# Minibinder substitutions against the pectin degradation protein KdgF

A loop proline stood out in the chosen site on the pectin degradation protein KdgF from Armatimonadota, a nonpolar patch among glutamates, histidines and an arginine. All structures and binding effects below were computed, and none was tested experimentally.

Target sequence: MDATLFRWNEVAEDNPIPLLTRRTVKGERMMAARVRLEPGCVVAEHRHESEQIAVVLSGHVRWGLGEKGTPGFRYQEMRGGEVMVLPSNFPHSLEVYEAAEIIDFLTPIGPMGVDSQKS

Starting minibinder, 73 residues: MKKRLKRIKIKISFQAGKTKEEAEKILERFIKWVAENYGVKEEDIKKKAKIYQRPDGEYFVDLNSDFFKEVEQ

Predicted starting complex, target first:
Amino acid sequence: MDATLFRWNEVAEDNPIPLLTRRTVKGERMMAARVRLEPGCVVAEHRHESEQIAVVLSGHVRWGLGEKGTPGFRYQEMRGGEVMVLPSNFPHSLEVYEAAEIIDFLTPIGPMGVDSQKS
Amino acid sequence: MKKRLKRIKIKISFQAGKTKEEAEKILERFIKWVAENYGVKEEDIKKKAKIYQRPDGEYFVDLNSDFFKEVEQ
Repeated sequence: MDATLFRWNEVAEDNPIPLLTRRTVKGERMMAARVRLEPGCVVAEHRHESEQIAVVLSGHVRWGLGEKGTPGFRYQEMRGGEVMVLPSNFPHSLEVYEAAEIIDFLTPIGPMGVDSQKS
Repeated sequence: MKKRLKRIKIKISFQAGKTKEEAEKILERFIKWVAENYGVKEEDIKKKAKIYQRPDGEYFVDLNSDFFKEVEQ
């Protein structure tokens, strides 16, 4: 396998749930998904094996962190320049307040929360 | 040409609505998506996927399994 250049504007875009578009680049062991989210977008609670690093490039979002209805659950707002590390199998959800762009890195490669919520 | 099995591990759990009927439809769509994106048979996914209900009434789908598909090497 050789090194391969990708340019985001040339990567195919999908729309897995309303108000969310995504472009995905996959290596062998990890993937990067650049996600554009519009205000009112909701990604419902999910967890997955992949560890996830979410880099918020711009916008304003609120994470739900942990299992809703349990003592450990909390909200965390994020804006551009901030980074969230979501451990393997850690429950999380997302709500979008202002149009946002996020790059999600996942390892190993696997389903994202939005893949489970397609309409 | 030699064939071998590729292991595909999927572990995910997600909120799937407030009724069992809603959760079943969400699971059906998810199974089709997994089958298409990973090349795993729908019948094999259906055997492993589960629907459960939390005490607050929300339904969740769980899939935690290895799958195997034949690939050419």

The binder's first strand paired with the target backbone at E45, R47 and E49, while its first helix lay against target P111 and D115 to S119. Each candidate was built from the best design so far, called the parent, and compared with it. Substitutions always refer to the binder.

## R29K

R29, in the first helix, hydrogen-bonded to the backbone of target K118 and rested against S119. The R29K variant was predicted to bind far less strongly and was dropped.

No reliable bound arrangement emerged. Lysine kept the positive charge, so the longer reach or hydrogen-bonding geometry of arginine may have been what mattered.

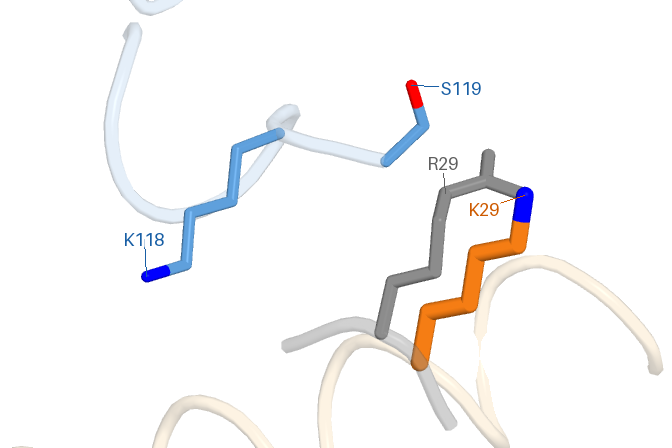
R29K near target K118 and S119, with the old side chain gray, the new one orange and target residues blue. Each close-up shows one of several predicted models, with close polar atoms joined by dashes; the description keeps to bonds found in a majority of the models.

## S65L

S65, in the third strand, had no persistent contact with the target. Predicted affinity improved with S65L, and this candidate became the parent.

L65 also stayed clear of the target. Elsewhere, binder F30 gained packing against target P111, while binder K11 and Q15 lost packing against target E49 and E45, respectively. Leucine may have helped indirectly, by settling the binder's fold.

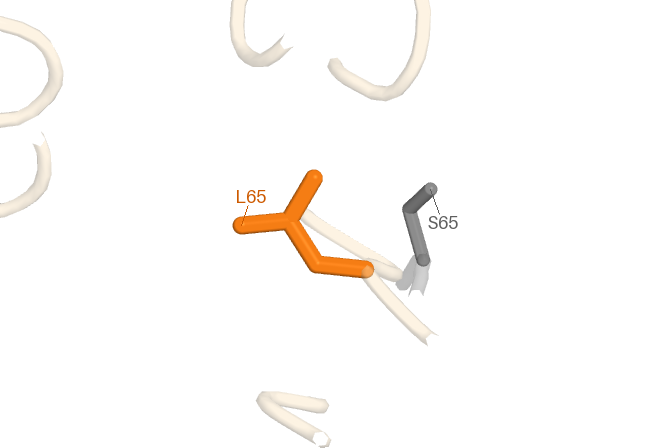
S65L, with no target residue close enough to be drawn.

## K11R

K11, in the first strand, shared a backbone hydrogen bond with target E49. Modelled binding was essentially unaffected by K11R, and the parent was retained.

R11 kept that bond, which needed no particular side chain, and also touched target N89. The extra contact apparently added little.

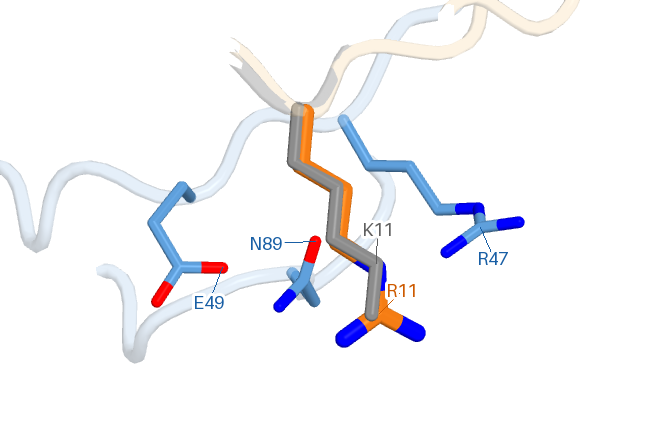
K11R with target R47, E49 and N89.

## S13L/R29Y/F30Q

S13 paired with the backbone of target R47 and lay against that residue. In the helix, R29 bonded to the target K118 backbone, and F30 covered target P111, D115 and S116. The candidate was predicted to underperform the parent by a wide margin and was discarded.

The complex could not be modelled with confidence. Losing the arginine and making a nonpolar anchor polar were both plausible causes, but neither could be separated from S13L.

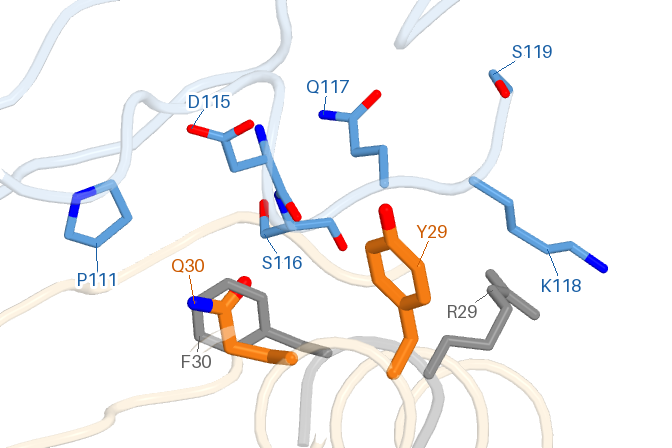
F30Q and R29Y beside target P111 and D115 to S119.

## E28K

E28, in the first helix, made no lasting target contact. With E28K, the binder was expected to bind about equally well, so the parent stood.

K28 made no lasting contact either, which probably explained why reversing the charge mattered so little.

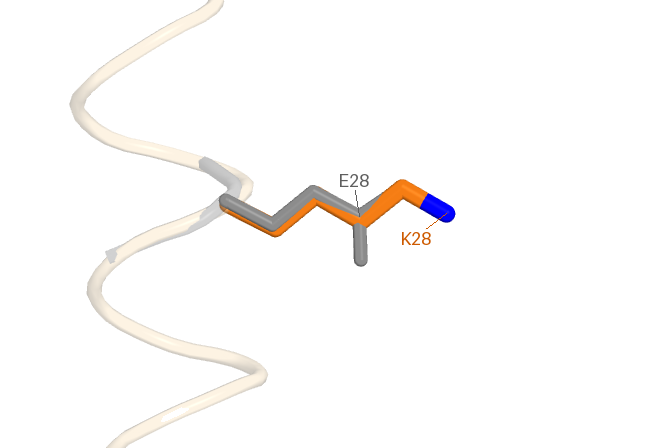
E28K, with no target residue within drawing range.

## K9R/Q15I/R54Q

K9 formed a salt bridge with target E49. Q15 touched target A44 and bonded to the E45 backbone through both its main chain and its side chain. R54, in the second strand, formed salt bridges with target E45 and E67. Together the substitutions sharply weakened predicted affinity and were rejected.

R9 kept its salt bridge, and binder K11 regained packing on target E49. I15 lost the side-chain hydrogen bond, and Q54 hardly reached either glutamate. Removing the positive charge from this acidic patch was a likely cost, although Q15I could also have contributed.

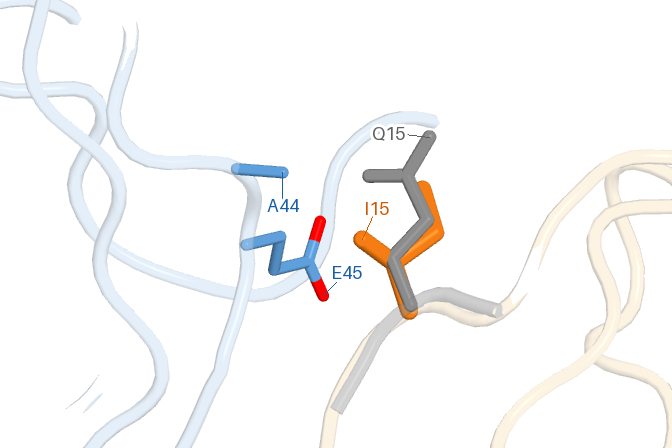
Q15I next to target A44 and E45.

## F30M

F30 lay across target P111, D115 and S116. The F30M variant was predicted to bind much less strongly and was not kept.

M30 retained only the S116 contact. Aromatic rings pack well against proline, and a slim, flexible methionine probably could not cover the same surface. Being nonpolar did not appear to be enough.

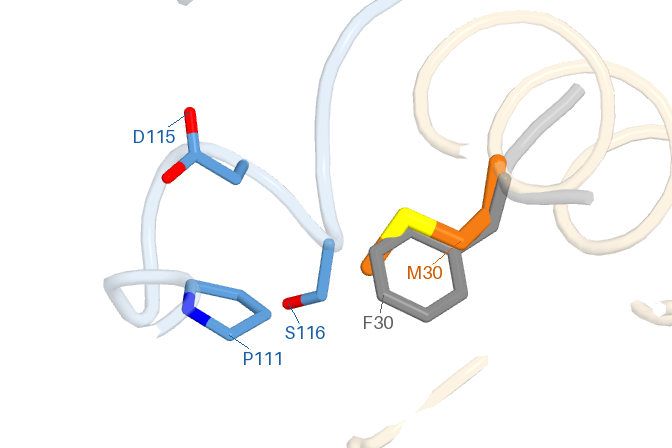
F30M with target P111, D115 and S116.

## F14L/F30L/F60M

F14, in the first strand, sat against target H46 and S116. F30 covered the patch around target P111, and F60, in the third strand, leaned on target E45. Predicted affinity was severely compromised, and the parent remained.

No dependable binding arrangement was found. The smaller, nonaromatic side chains may have left gaps at the interface or in the binder's core. This agreed with F30M, but did not establish the separate importance of F14 or F60.

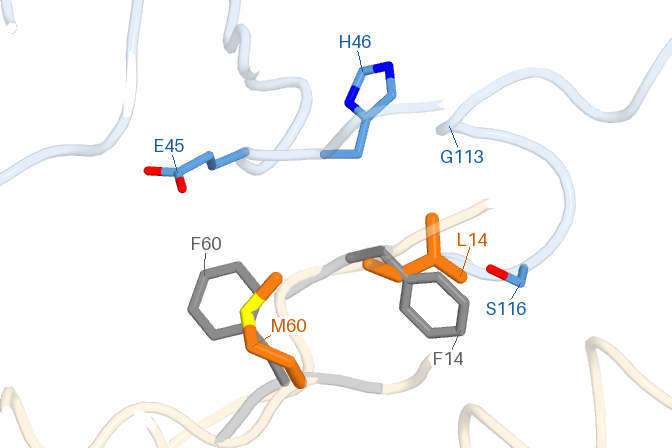
F14L and F60M near target E45, H46, G113 and S116.

## Q15G

Q15 touched target A44 and hydrogen-bonded to the E45 backbone through its main chain and side chain. Modelled binding was diminished by Q15G, which was set aside.

G15 kept only the main-chain bond. Glycine had no side chain to place against target A44, and its flexibility may also have loosened this end of the strand.

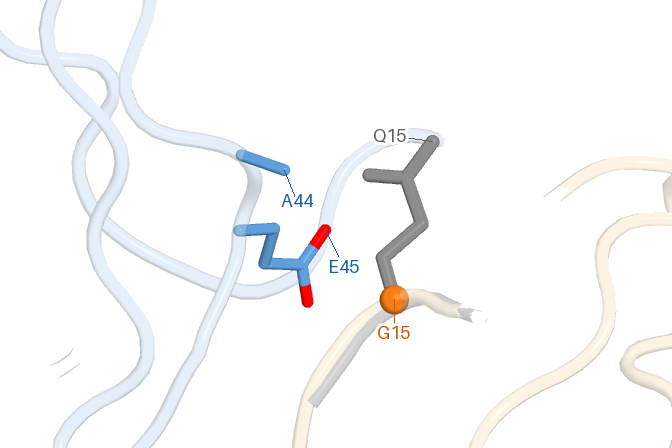
Q15G beside target A44 and E45.

## Q15K

The same glutamine, with its contacts to target A44 and E45, was replaced by lysine. The candidate was predicted to perform like the parent, which was kept.

K15 preserved the A44 packing and the main-chain bond but lost the side-chain hydrogen bond. That bond therefore seemed dispensable with lysine present, suggesting that glycine had suffered more from lost packing or added flexibility.

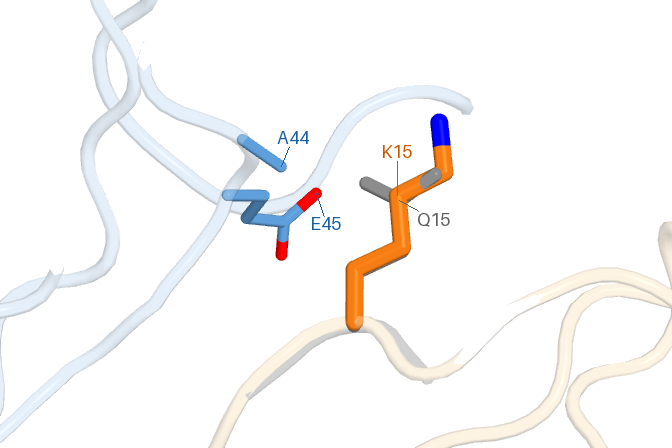
Q15K beside target A44 and E45.

## K11R/I26K/E72N

K11 paired with the target E49 backbone. I26, in the first helix, only grazed target S116, and E72, in the third strand, had no stable target contact. With these substitutions, the binder was expected to bind better, and the candidate became the parent.

R11 kept the backbone bond and reached target N89, and binder Q15 regained packing on target E45. Neither K26 nor N72 held a target contact. K11R alone had been neutral, so the gain probably involved the other substitutions or the combination. The contacts did not clearly explain it.

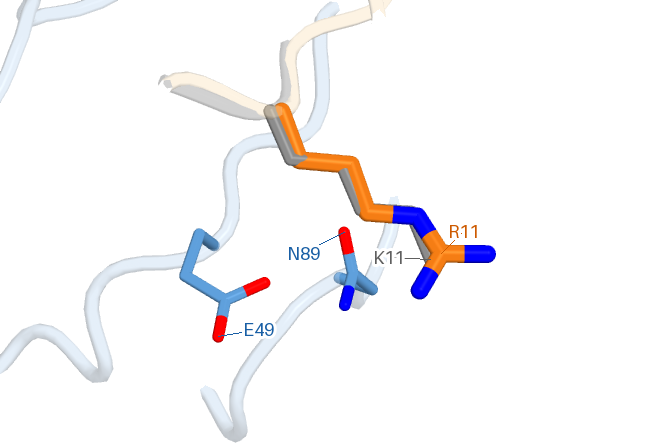
K11R with target E49 and N89.

## I10L/R11I/Q15I

I10, in the first strand, packed against target P111. R11 paired with target E49 and touched N89, while Q15 engaged target A44 and E45. The set greatly weakened predicted affinity and was not carried forward.

L10 still touched target P111, as binder I12 now did too. I11 kept its backbone bond and exchanged target N89 for packing on E49, and I15 lost the side-chain hydrogen bond. These modest shifts did not account for so large a drop. Branched, nonpolar side chains may have suited the acidic surroundings of positions 11 and 15 poorly, but no substitution was isolated.

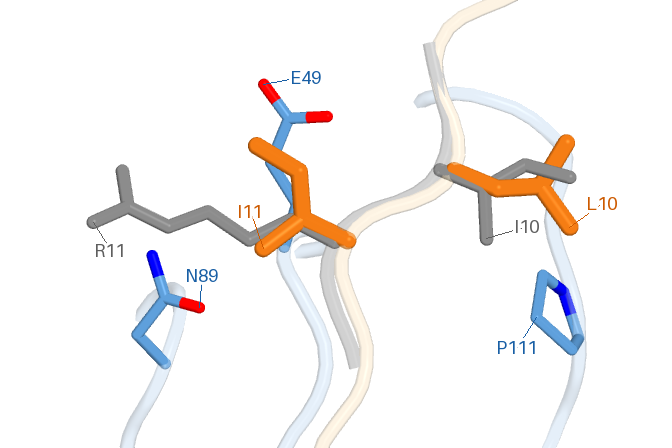
R11I and I10L among target E49, N89 and P111.

## Q15K revisited

In this parent, Q15 packed against both target A44 and E45 and bonded to the E45 backbone. The Q15K variant was predicted to bind about as strongly and was not adopted.

K15 kept the packing and the main-chain bond, again losing only the side-chain hydrogen bond. A long side chain with a polar tip seemed sufficient.

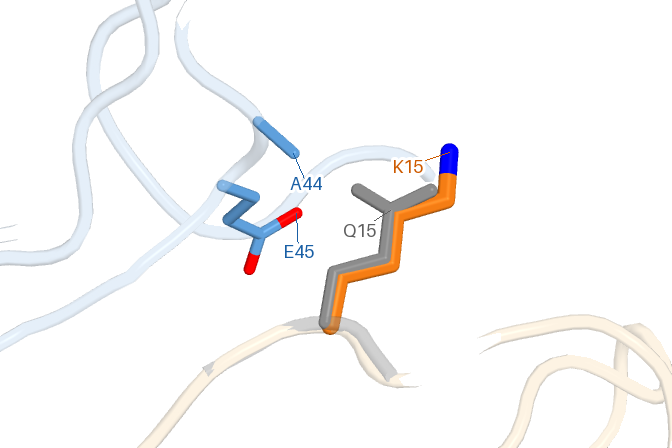
Q15K with target A44 and E45.

## Q15K/K47V/F68L

Q15 contacted target A44 and E45, whereas K47 in the second helix and F68 in the third strand had no regular target contacts. Predicted affinity was essentially unaltered, and the parent stayed.

K15 behaved as it had alone, and V47 and L68 remained off the interface. The tolerance of F68L suggested that the earlier phenylalanine losses had been costly because of where those rings sat.

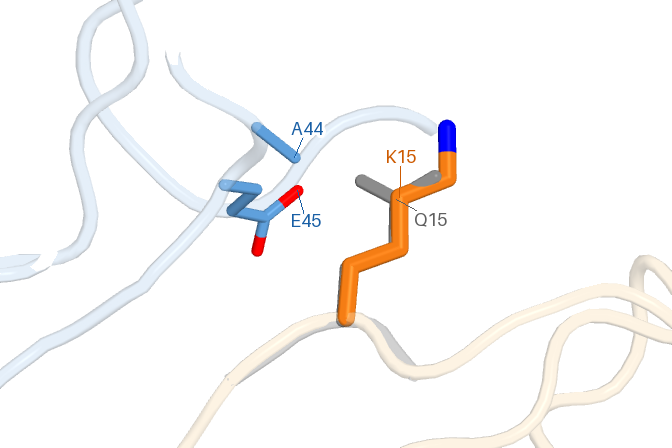
Q15K, from the combined candidate, near target A44 and E45.

## P55D

P55, in the loop just after binder R54, had no sustained target contact. Modelled binding was practically unaffected by P55D, and the parent was retained.

D55 did not engage the target either. The loop apparently tolerated both losing proline's rigidity and gaining a negative charge.

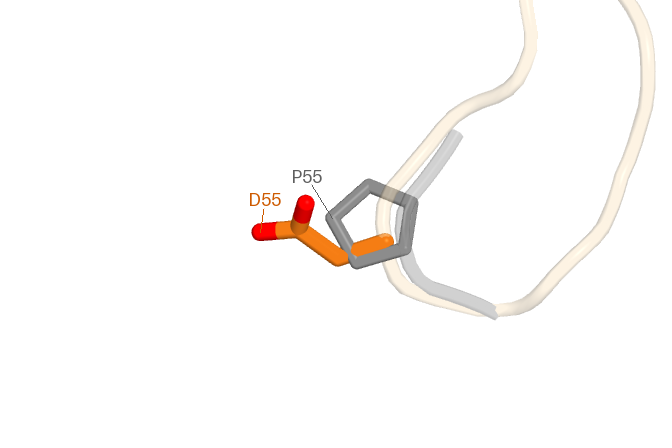
P55D, with no target residue near enough to be drawn.

## R11A/Q15I/F60L

R11 paired with target E49 and touched N89, Q15 engaged target A44 and E45, and F60 rested on target E45. The candidate was predicted to fall far short of the parent and was discarded.

Backbone pairing survived, but A11 lost target N89, I15 lost target A44 and the side-chain hydrogen bond, and L60 no longer held target E45. These losses may have added up. Every candidate containing Q15I had fared much worse in the predictions, though always alongside other substitutions.

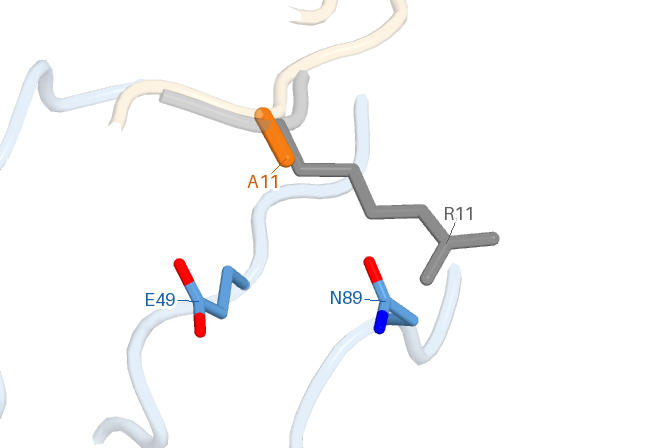
R11A with target E49 and N89.

## The resulting design

The best design carried S65L and K11R/I26K/E72N, and was predicted to bind far better than the start, with a confidently modelled interface.

Final sequence: MKKRLKRIKIRISFQAGKTKEEAEKKLERFIKWVAENYGVKEEDIKKKAKIYQRPDGEYFVDLNLDFFKEVNQ

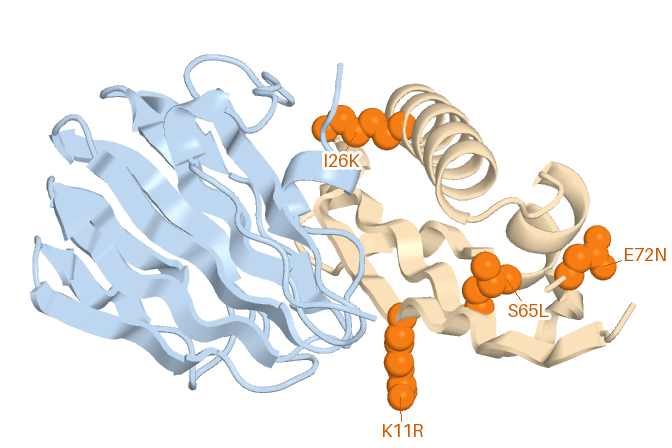
The whole final complex, with the target pale blue, the binder pale orange and side chains that differ from the start as orange spheres.

## What the predictions favored

The predictions favored a binder strand paired with the target backbone at E45, R47 and E49 through binder positions 15, 13 and 11. Lysine or arginine served at position 11. Position 15 accepted glutamine or lysine, while glycine was disfavored and isoleucine suspect. Positive side chains at 9 and 54 complemented target E49 and the E45/E67 patch, although neither position was varied alone.

The clearest side-chain preferences were phenylalanine at 30, over target P111, D115 and S116, and arginine at 29, even though R29 showed no steady contact in the final model. Binder I10 and W33 also covered target P111, I12 met target H48, F14 met target H46 and S116, and F60 met target E45. Evidence for these came from contacts or combined substitutions only.

Positions away from the interface offered room for change, and both predicted gains included such substitutions. The models argued against replacing R29 or F30, even conservatively, and advised caution about shrinking the other interface rings or removing positive charge near the target's glutamates.